# Changing a nanobody against NADH-quinone oxidoreductase subunit C

The target is bacterial NADH-quinone oxidoreductase subunit C: MEAKEIYAKTERQFPGKVSGFKGDVFDPYFQVEPQAIVEVCRYLRDDPESKFEVLSDLTAVDLPKENKLQVVYHLFSYSHRHAMVLKADLPREEPHISTVENVWEAANWFEREVFDLFGVNFEGHSDLRRILLPEDWVGHPLRKDYVEQEEYDGISTQREPLVEKLLR

The starting nanobody, numbered sequentially along its chain: QVQLQESGGGLVQAGGSLRLSCAASGSIFIILPMGWYRQAPGKQRELVAAIGLSGLTFYANSVKGRFTISRDNAANTVYLQMNSLKPEDTAVYYCNVNAMTSSGRVEDYWGQGTQVTVSS

Folding the sequences together gives this model.
Amino acid sequence: MEAKEIYAKTERQFPGKVSGFKGDVFDPYFQVEPQAIVEVCRYLRDDPESKFEVLSDLTAVDLPKENKLQVVYHLFSYSHRHAMVLKADLPREEPHISTVENVWEAANWFEREVFDLFGVNFEGHSDLRRILLPEDWVGHPLRKDYVEQEEYDGISTQREPLVEKLLR
Amino acid sequence: QVQLQESGGGLVQAGGSLRLSCAASGSIFIILPMGWYRQAPGKQRELVAAIGLSGLTFYANSVKGRFTISRDNAANTVYLQMNSLKPEDTAVYYCNVNAMTSSGRVEDYWGQGTQVTVSS
């Protein structure tokens, strides 16, 4: 199915919850209201004409000029050999969105990567904790306002796991 | 179980380059994050670089712009290209992976380490 037809079907199914379709790019995409992410994703997975069996990637972009974090979902259908990108815009302060780990199992570890590096809270995630950085790491290094702590940068951090354990 | 085989270490002059490899083998369903740690004599082990399944990367400030991490998912292998090496990069380098086996659990695995020595 053509990308604009997928969008049009989705818009009819979820009026006012999807918008901003861009089809004249290499990876066609549309915007999804964050509160609707689970129901839109479940529809795109289950609808026979859409049938997105695969979450091929999940990442984020920090857009400080627009005061937002953008979560980006790359969807693929083996059945129809078509693709779509979903974008959800979050506030940069306390960014949160519902997990889609019950839609695609792969979301479990992708969401942990995005949490680890960008600080997005995936609500309802079964095990939302760091997966790339050490658990005692402070901050989210792919945020554009990130300032790395000098002591953590490989000098004293090994003493810090014990100290952080004592401070909690 | 998962086994890690590191290679590519050795002795190099300052300003030189090395490429570390770490191949994972065993009963592996999928490998998630892969990374490199290092430990200099008398120092604690520190994270050098990491790469996620999504391709997101992290580098310690001390190696940014000089080291490049990459992964080959078909070969279950992670690489660390180390350029412009300095004497302070001298350490044992350890491969680390988080892998899911047939049990469905994600567990940490560590290599035995490979020595990198940078002469001034």

All structures here are computer models, and every effect on binding is predicted from them rather than measured.

## P33Y/S54R

The binder's Pro33, in CDR1, rests on target Ile131 and Leu132, while Ser54, in CDR2, lies against target Phe110 and hydrogen-bonds to Glu113. What happens with tyrosine and arginine in their places?

Predicted affinity is lower, and the starting design remains the running best. The mutant has no reliable placement on the target. Both side chains grow, so crowding at either site is plausible.

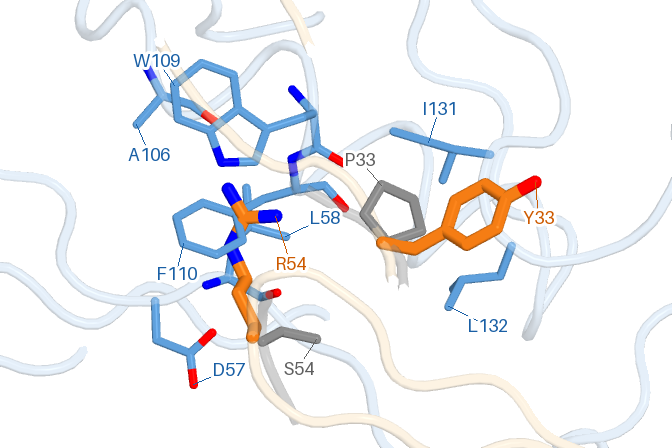
S54R and P33Y overlaid on the earlier pose near target Phe110, Ile131 and Leu132, with old side chains gray, new ones orange and target residues blue. Dashes in these pictures mark polar contacts in a single prediction; the text follows the consensus of the predictions, so the two can differ.

## I51M/G52F/F58I

In CDR2, Ile51 grazes target Leu132, Gly52 grazes Glu113 and Leu132, and Phe58 sits against Leu133, Trp137 and Pro141. How do methionine, phenylalanine and isoleucine fare here?

Predicted affinity is much lower, and the modelled docking is uncertain. A ring may not fit where glycine was, and isoleucine may cover the target's hydrophobic patch less well than Phe58.

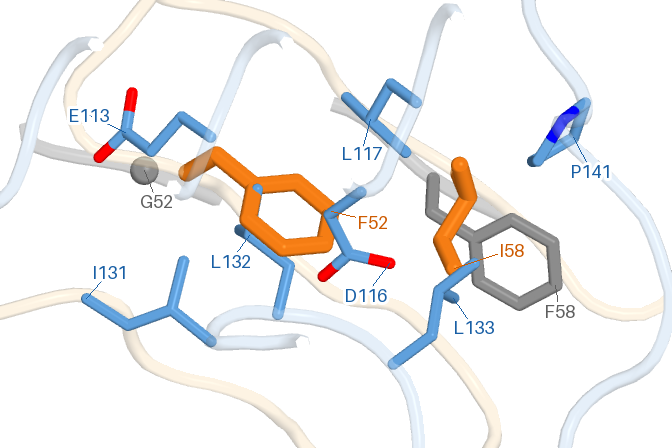
F58I and G52F on the earlier pose, near target Glu113, Leu132, Leu133 and Pro141.

## S54Y/L56N

Ser54 bonds to target Glu113, and nearby Leu56 nestles against target Leu117, Phe118 and Leu142. What if they become tyrosine and asparagine?

The mutant has far lower predicted affinity and no dependable pose. Tyrosine may be too bulky, while asparagine's polar amide is a poor chemical match for three oily neighbours.

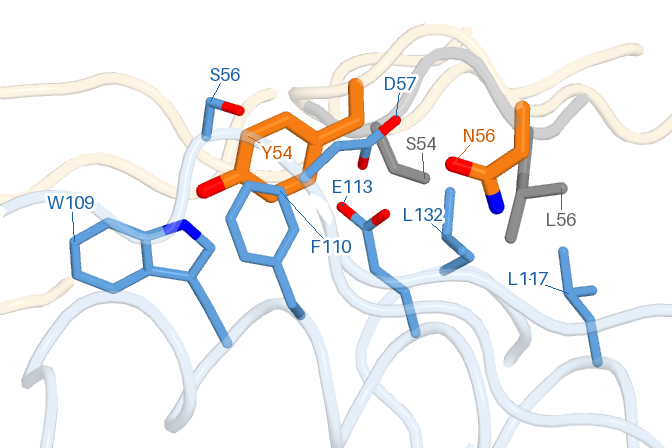
S54Y and L56N on the earlier pose, beside target Phe110, Glu113 and Leu117.

## G52S/L56V/M100L

Gly52 skims target Glu113 and Leu132, Leu56 meets Leu117, Phe118 and Leu142, and CDR3's Met100 leans on Trp109. What do three fairly conservative changes do?

They leave predicted affinity much lower, with the binding position unresolved. Valine has less reach than leucine, and serine adds a side chain where there was none, but neither can be singled out from M100L.

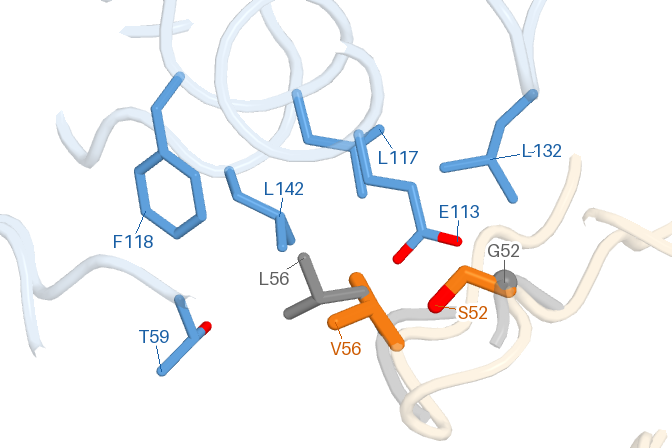
L56V and G52S on the earlier pose, near target Glu113, Leu117, Phe118 and Leu142.

## I30Y/L32Y/I51Y

CDR1's Ile30 and Leu32 both contact target Trp109, Leu32 also meets Ile131, and Ile51 brushes Leu132. How does tyrosine do at all three?

Predicted affinity comes out far lower, and no trustworthy complex emerges. Aromatic rings can pair well with tryptophan, but these may need more room than the aliphatic side chains they replace.

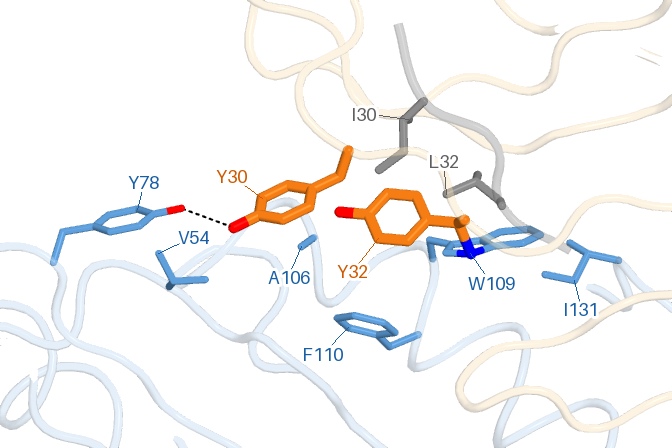
L32Y and I30Y beside target Trp109, Phe110 and Ile131.

## I30M/S54D

What follows when Ile30, against target Trp109, becomes methionine and Ser54, bonded to target Glu113, becomes aspartate?

Much lower predicted affinity follows, along with a doubtful pose. Methionine keeps the hydrophobic character, so the likelier trouble is aspartate, which would bring negative charge close to Glu113.

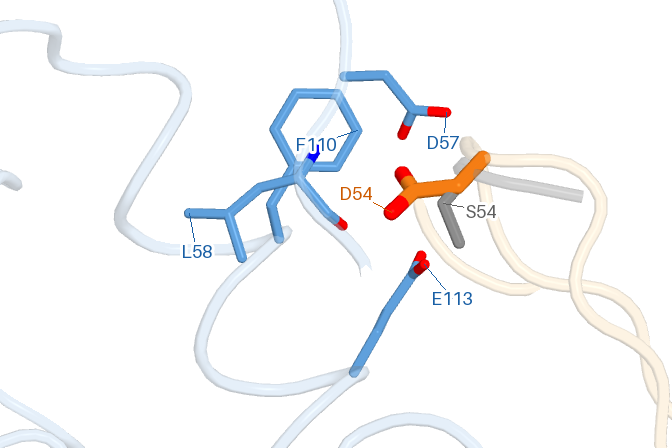
S54D on the earlier pose, near target Asp57, Phe110 and Glu113.

## I30L/P33R/T101N

Ile30 touches target Trp109, Pro33 touches Ile131 and Leu132, and CDR3's Thr101 has no lasting target contact. What comes of leucine, arginine and asparagine in these positions?

Predicted affinity is much higher, and this mutant becomes the running best, with all three changes carried forward. The binder settles into a shifted pose. Leu30 still meets Trp109, and Asn101 stays clear of the target. Arg33 lies along Leu132 and hydrogen-bonds to the backbone of Ile131. That bond, which proline cannot donate, may explain the gain, though no mutant tests P33R alone.

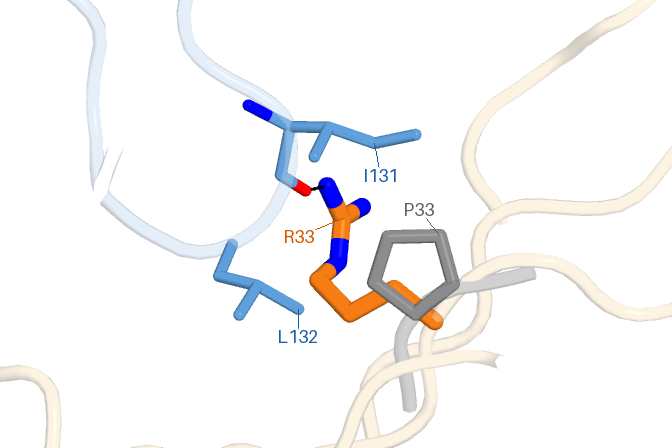
P33R with target Ile131 and Leu132.

## R33D/S54V

Arg33 now bonds to the target's Ile131 backbone and contacts Leu132, while Ser54 still holds Glu113. What is the effect of aspartate and valine here?

Against the new running best, predicted affinity is far lower, and the mutant cannot be placed with confidence. Aspartate lacks arginine's reach and hydrogen-bond donors, and valine lacks serine's hydroxyl, so two polar links may go together.

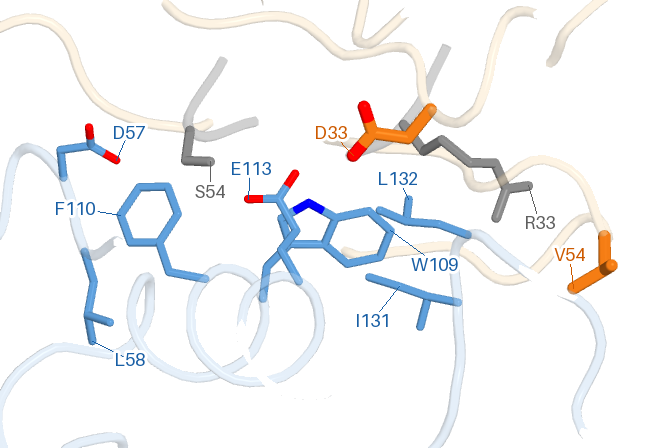
R33D and S54V near target Glu113, Ile131 and Leu132.

## S54E/N98F

Ser54 meets target Phe110 and Glu113, and CDR3's Asn98 only just reaches target Ile131. How does a mutant with glutamate and phenylalanine compare?

Its predicted affinity is much lower, and its docking is unsettled. As with aspartate, repulsion from Glu113 is a reasonable suspect, which leaves the effect of Phe98 unknown.

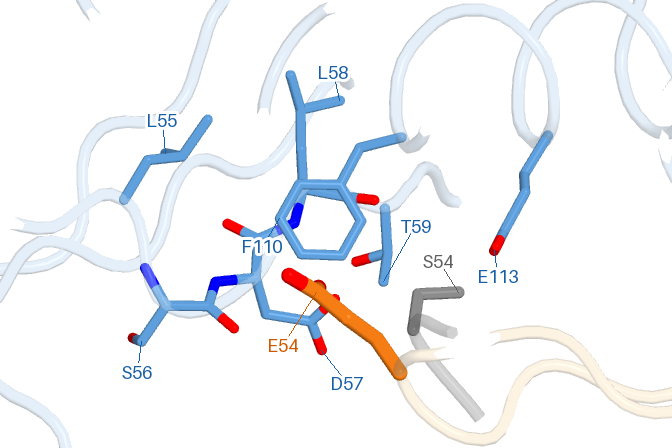
S54E on the earlier pose, near target Asp57, Phe110 and Glu113.

## L32W/S54R/L56R

Leu32 contacts target Trp109 and Ile131, Ser54 bonds to Glu113, and Leu56 rests on Leu117 and Phe118. What about a tryptophan and two arginines?

The result is far lower predicted affinity, without a credible pose. Arginine could in principle pair with Glu113, but all three residues are larger, and Arg56 would put a charge against hydrophobic side chains.

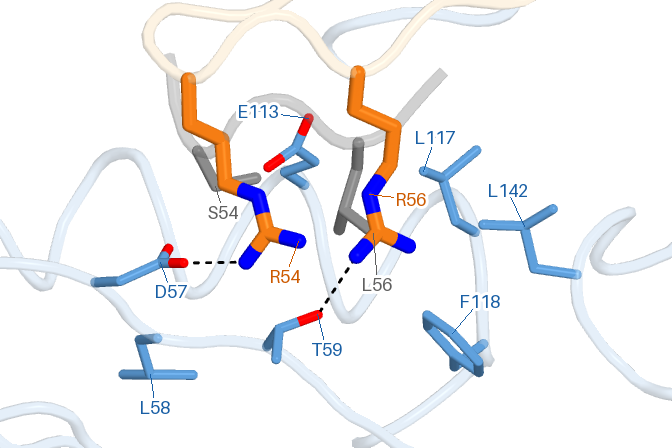
L56R and S54R near target Glu113, Leu117 and Phe118.

## G52A/L53S/S54R

Gly52 lightly touches target Glu113 and Leu132. Leu53 covers Trp109 and Phe110 and, like Ser54, bonds to Glu113 through its backbone. What happens when this CDR2 stretch becomes alanine, serine and arginine?

Predicted affinity is again much lower, and the model finds no convincing fit. Ser53 offers the aromatic rings little surface, and larger residues on either side may displace the loop from Glu113.

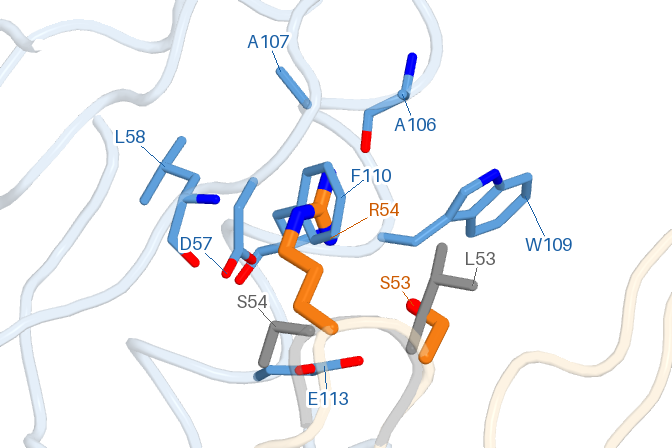
S54R and L53S on the earlier pose, beside target Trp109, Phe110 and Glu113.

## L32V/L56E

Leu32 lies against target Trp109 and Ile131, and Leu56 against Leu117 and Phe118. How do valine and glutamate perform in their places?

With them, predicted affinity is far lower and the pose is unreliable. Valine may fall short of its partners, while glutamate would place a carboxylate on an oily patch near the target's own Glu113.

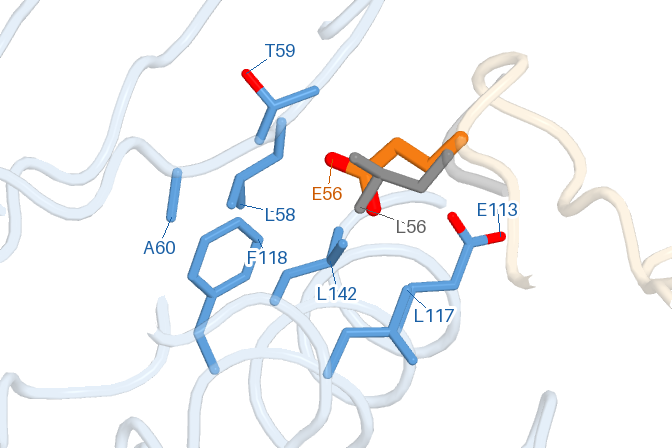
L56E on the earlier pose, near target Glu113, Leu117, Phe118 and Leu142.

## F29S/N98L

CDR1's Phe29 makes no consistent target contact, and Asn98 grazes target Ile131. What do serine and leucine bring?

They bring higher predicted affinity, and both join the running best. Ser29 also stays off the target, but Leu98 now packs against Ile131, a hydrophobic pairing that may account for the gain. In the binder's framework, Gln44 picks up contact with target Glu164 and Leu47 loses target Leu133, so the effect may not be purely local.

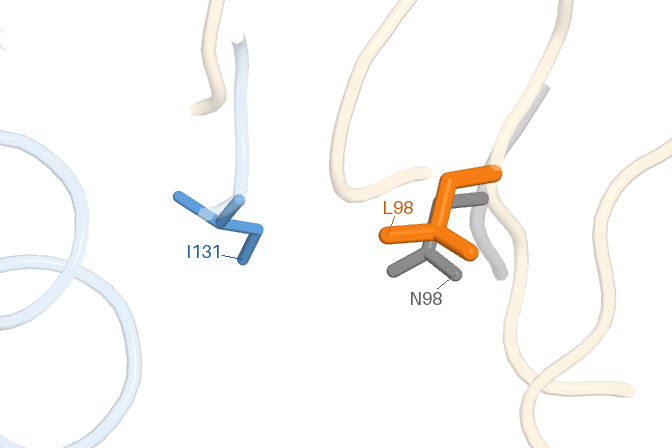
N98L beside target Ile131.

## L32N/G52V/S54R

Leu32 touches target Trp109 and Ile131, Gly52 skirts Glu113 and Leu132, and Ser54 bonds to Glu113. Where do asparagine, valine and arginine leave the binder?

Predicted affinity ends up much lower, with no clear binding position. Asn32 would weaken a hydrophobic contact, and valine and arginine may overfill the space around CDR2.

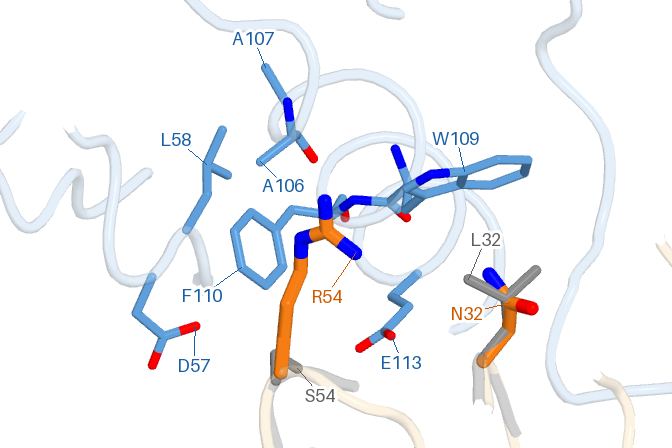
S54R and L32N on the earlier pose, near target Trp109, Phe110 and Glu113.

## L30S/S54G

Leu30 now only brushes target Trp109, while Ser54 retains Phe110 and its bonds to Glu113. What if both shrink, to serine and glycine?

Predicted affinity is far lower, so the running best stands. The pose moves: Ser30 has no stable contact, and Gly54 merely grazes target Leu132, with both bonds to Glu113 gone. The binder's Gln44, Leu53 and Leu56 also lose target Glu164, Phe110 and Leu117, respectively. This suggests that Ser54 helps position its whole loop, although L30S may contribute.

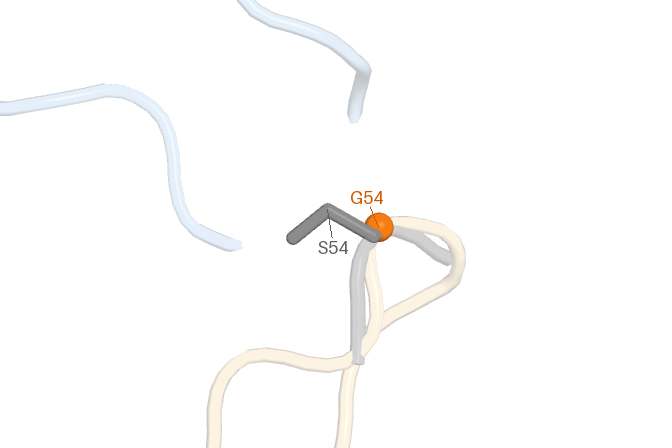
S54G, with the old binder laid onto the new pose and no target residue near enough to draw.

## The design with F29S/I30L/P33R/N98L/T101N

Which design comes out best overall?

It is the one carrying these five changes, with much higher predicted affinity than the start and a confidently modelled interface: QVQLQESGGGLVQAGGSLRLSCAASGSISLILRMGWYRQAPGKQRELVAAIGLSGLTFYANSVKGRFTISRDNAANTVYLQMNSLKPEDTAVYYCNVLAMNSSGRVEDYWGQGTQVTVSS

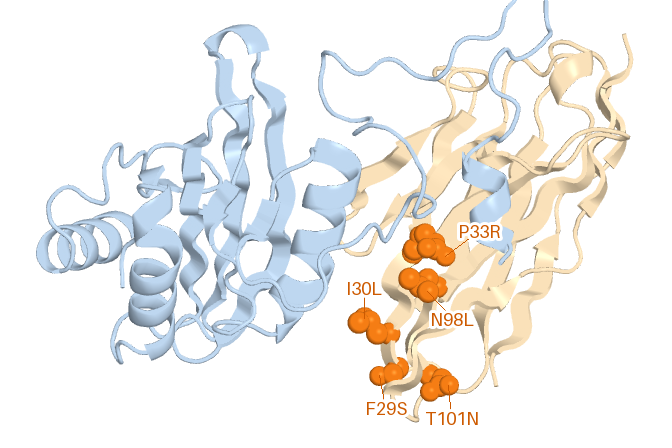
The final complex, with the target pale blue, the binder pale orange and side chains that differ from the start as orange spheres.

## What the target wants

What do the predictions favor?

They favor keeping CDR2 intact. Small, polar Ser54 and the backbone of Leu53 hydrogen-bond to target Glu113, and both residues contact Phe110. Hydrophobic Leu56 meets target Leu117 and Phe118, while aromatic Phe58 covers Leu133, Trp137 and Pro141.

Around target Trp109, Ile131 and Leu132, they favor medium-sized hydrophobic side chains at binder positions 32, 98 and 100, plus arginine at 33, which combines packing with a bond to the target's backbone.

The framework extends the modelled interface. Asn61 and Gln44 hydrogen-bond to target Glu148 and Glu164, and the binder's Arg45, Leu47 and Trp110 contact target Leu167, Val163 and Leu166, respectively. No mutant changes these positions.

The predictions argue against replacing Ser54, whether with something bulky, acidic, hydrophobic or smaller. They also disfavor adding a side chain at 52, or swapping Leu32 or Leu56 for shorter, polar or larger residues. Every mutant carries several changes, so these preferences are inferred from recurring patterns.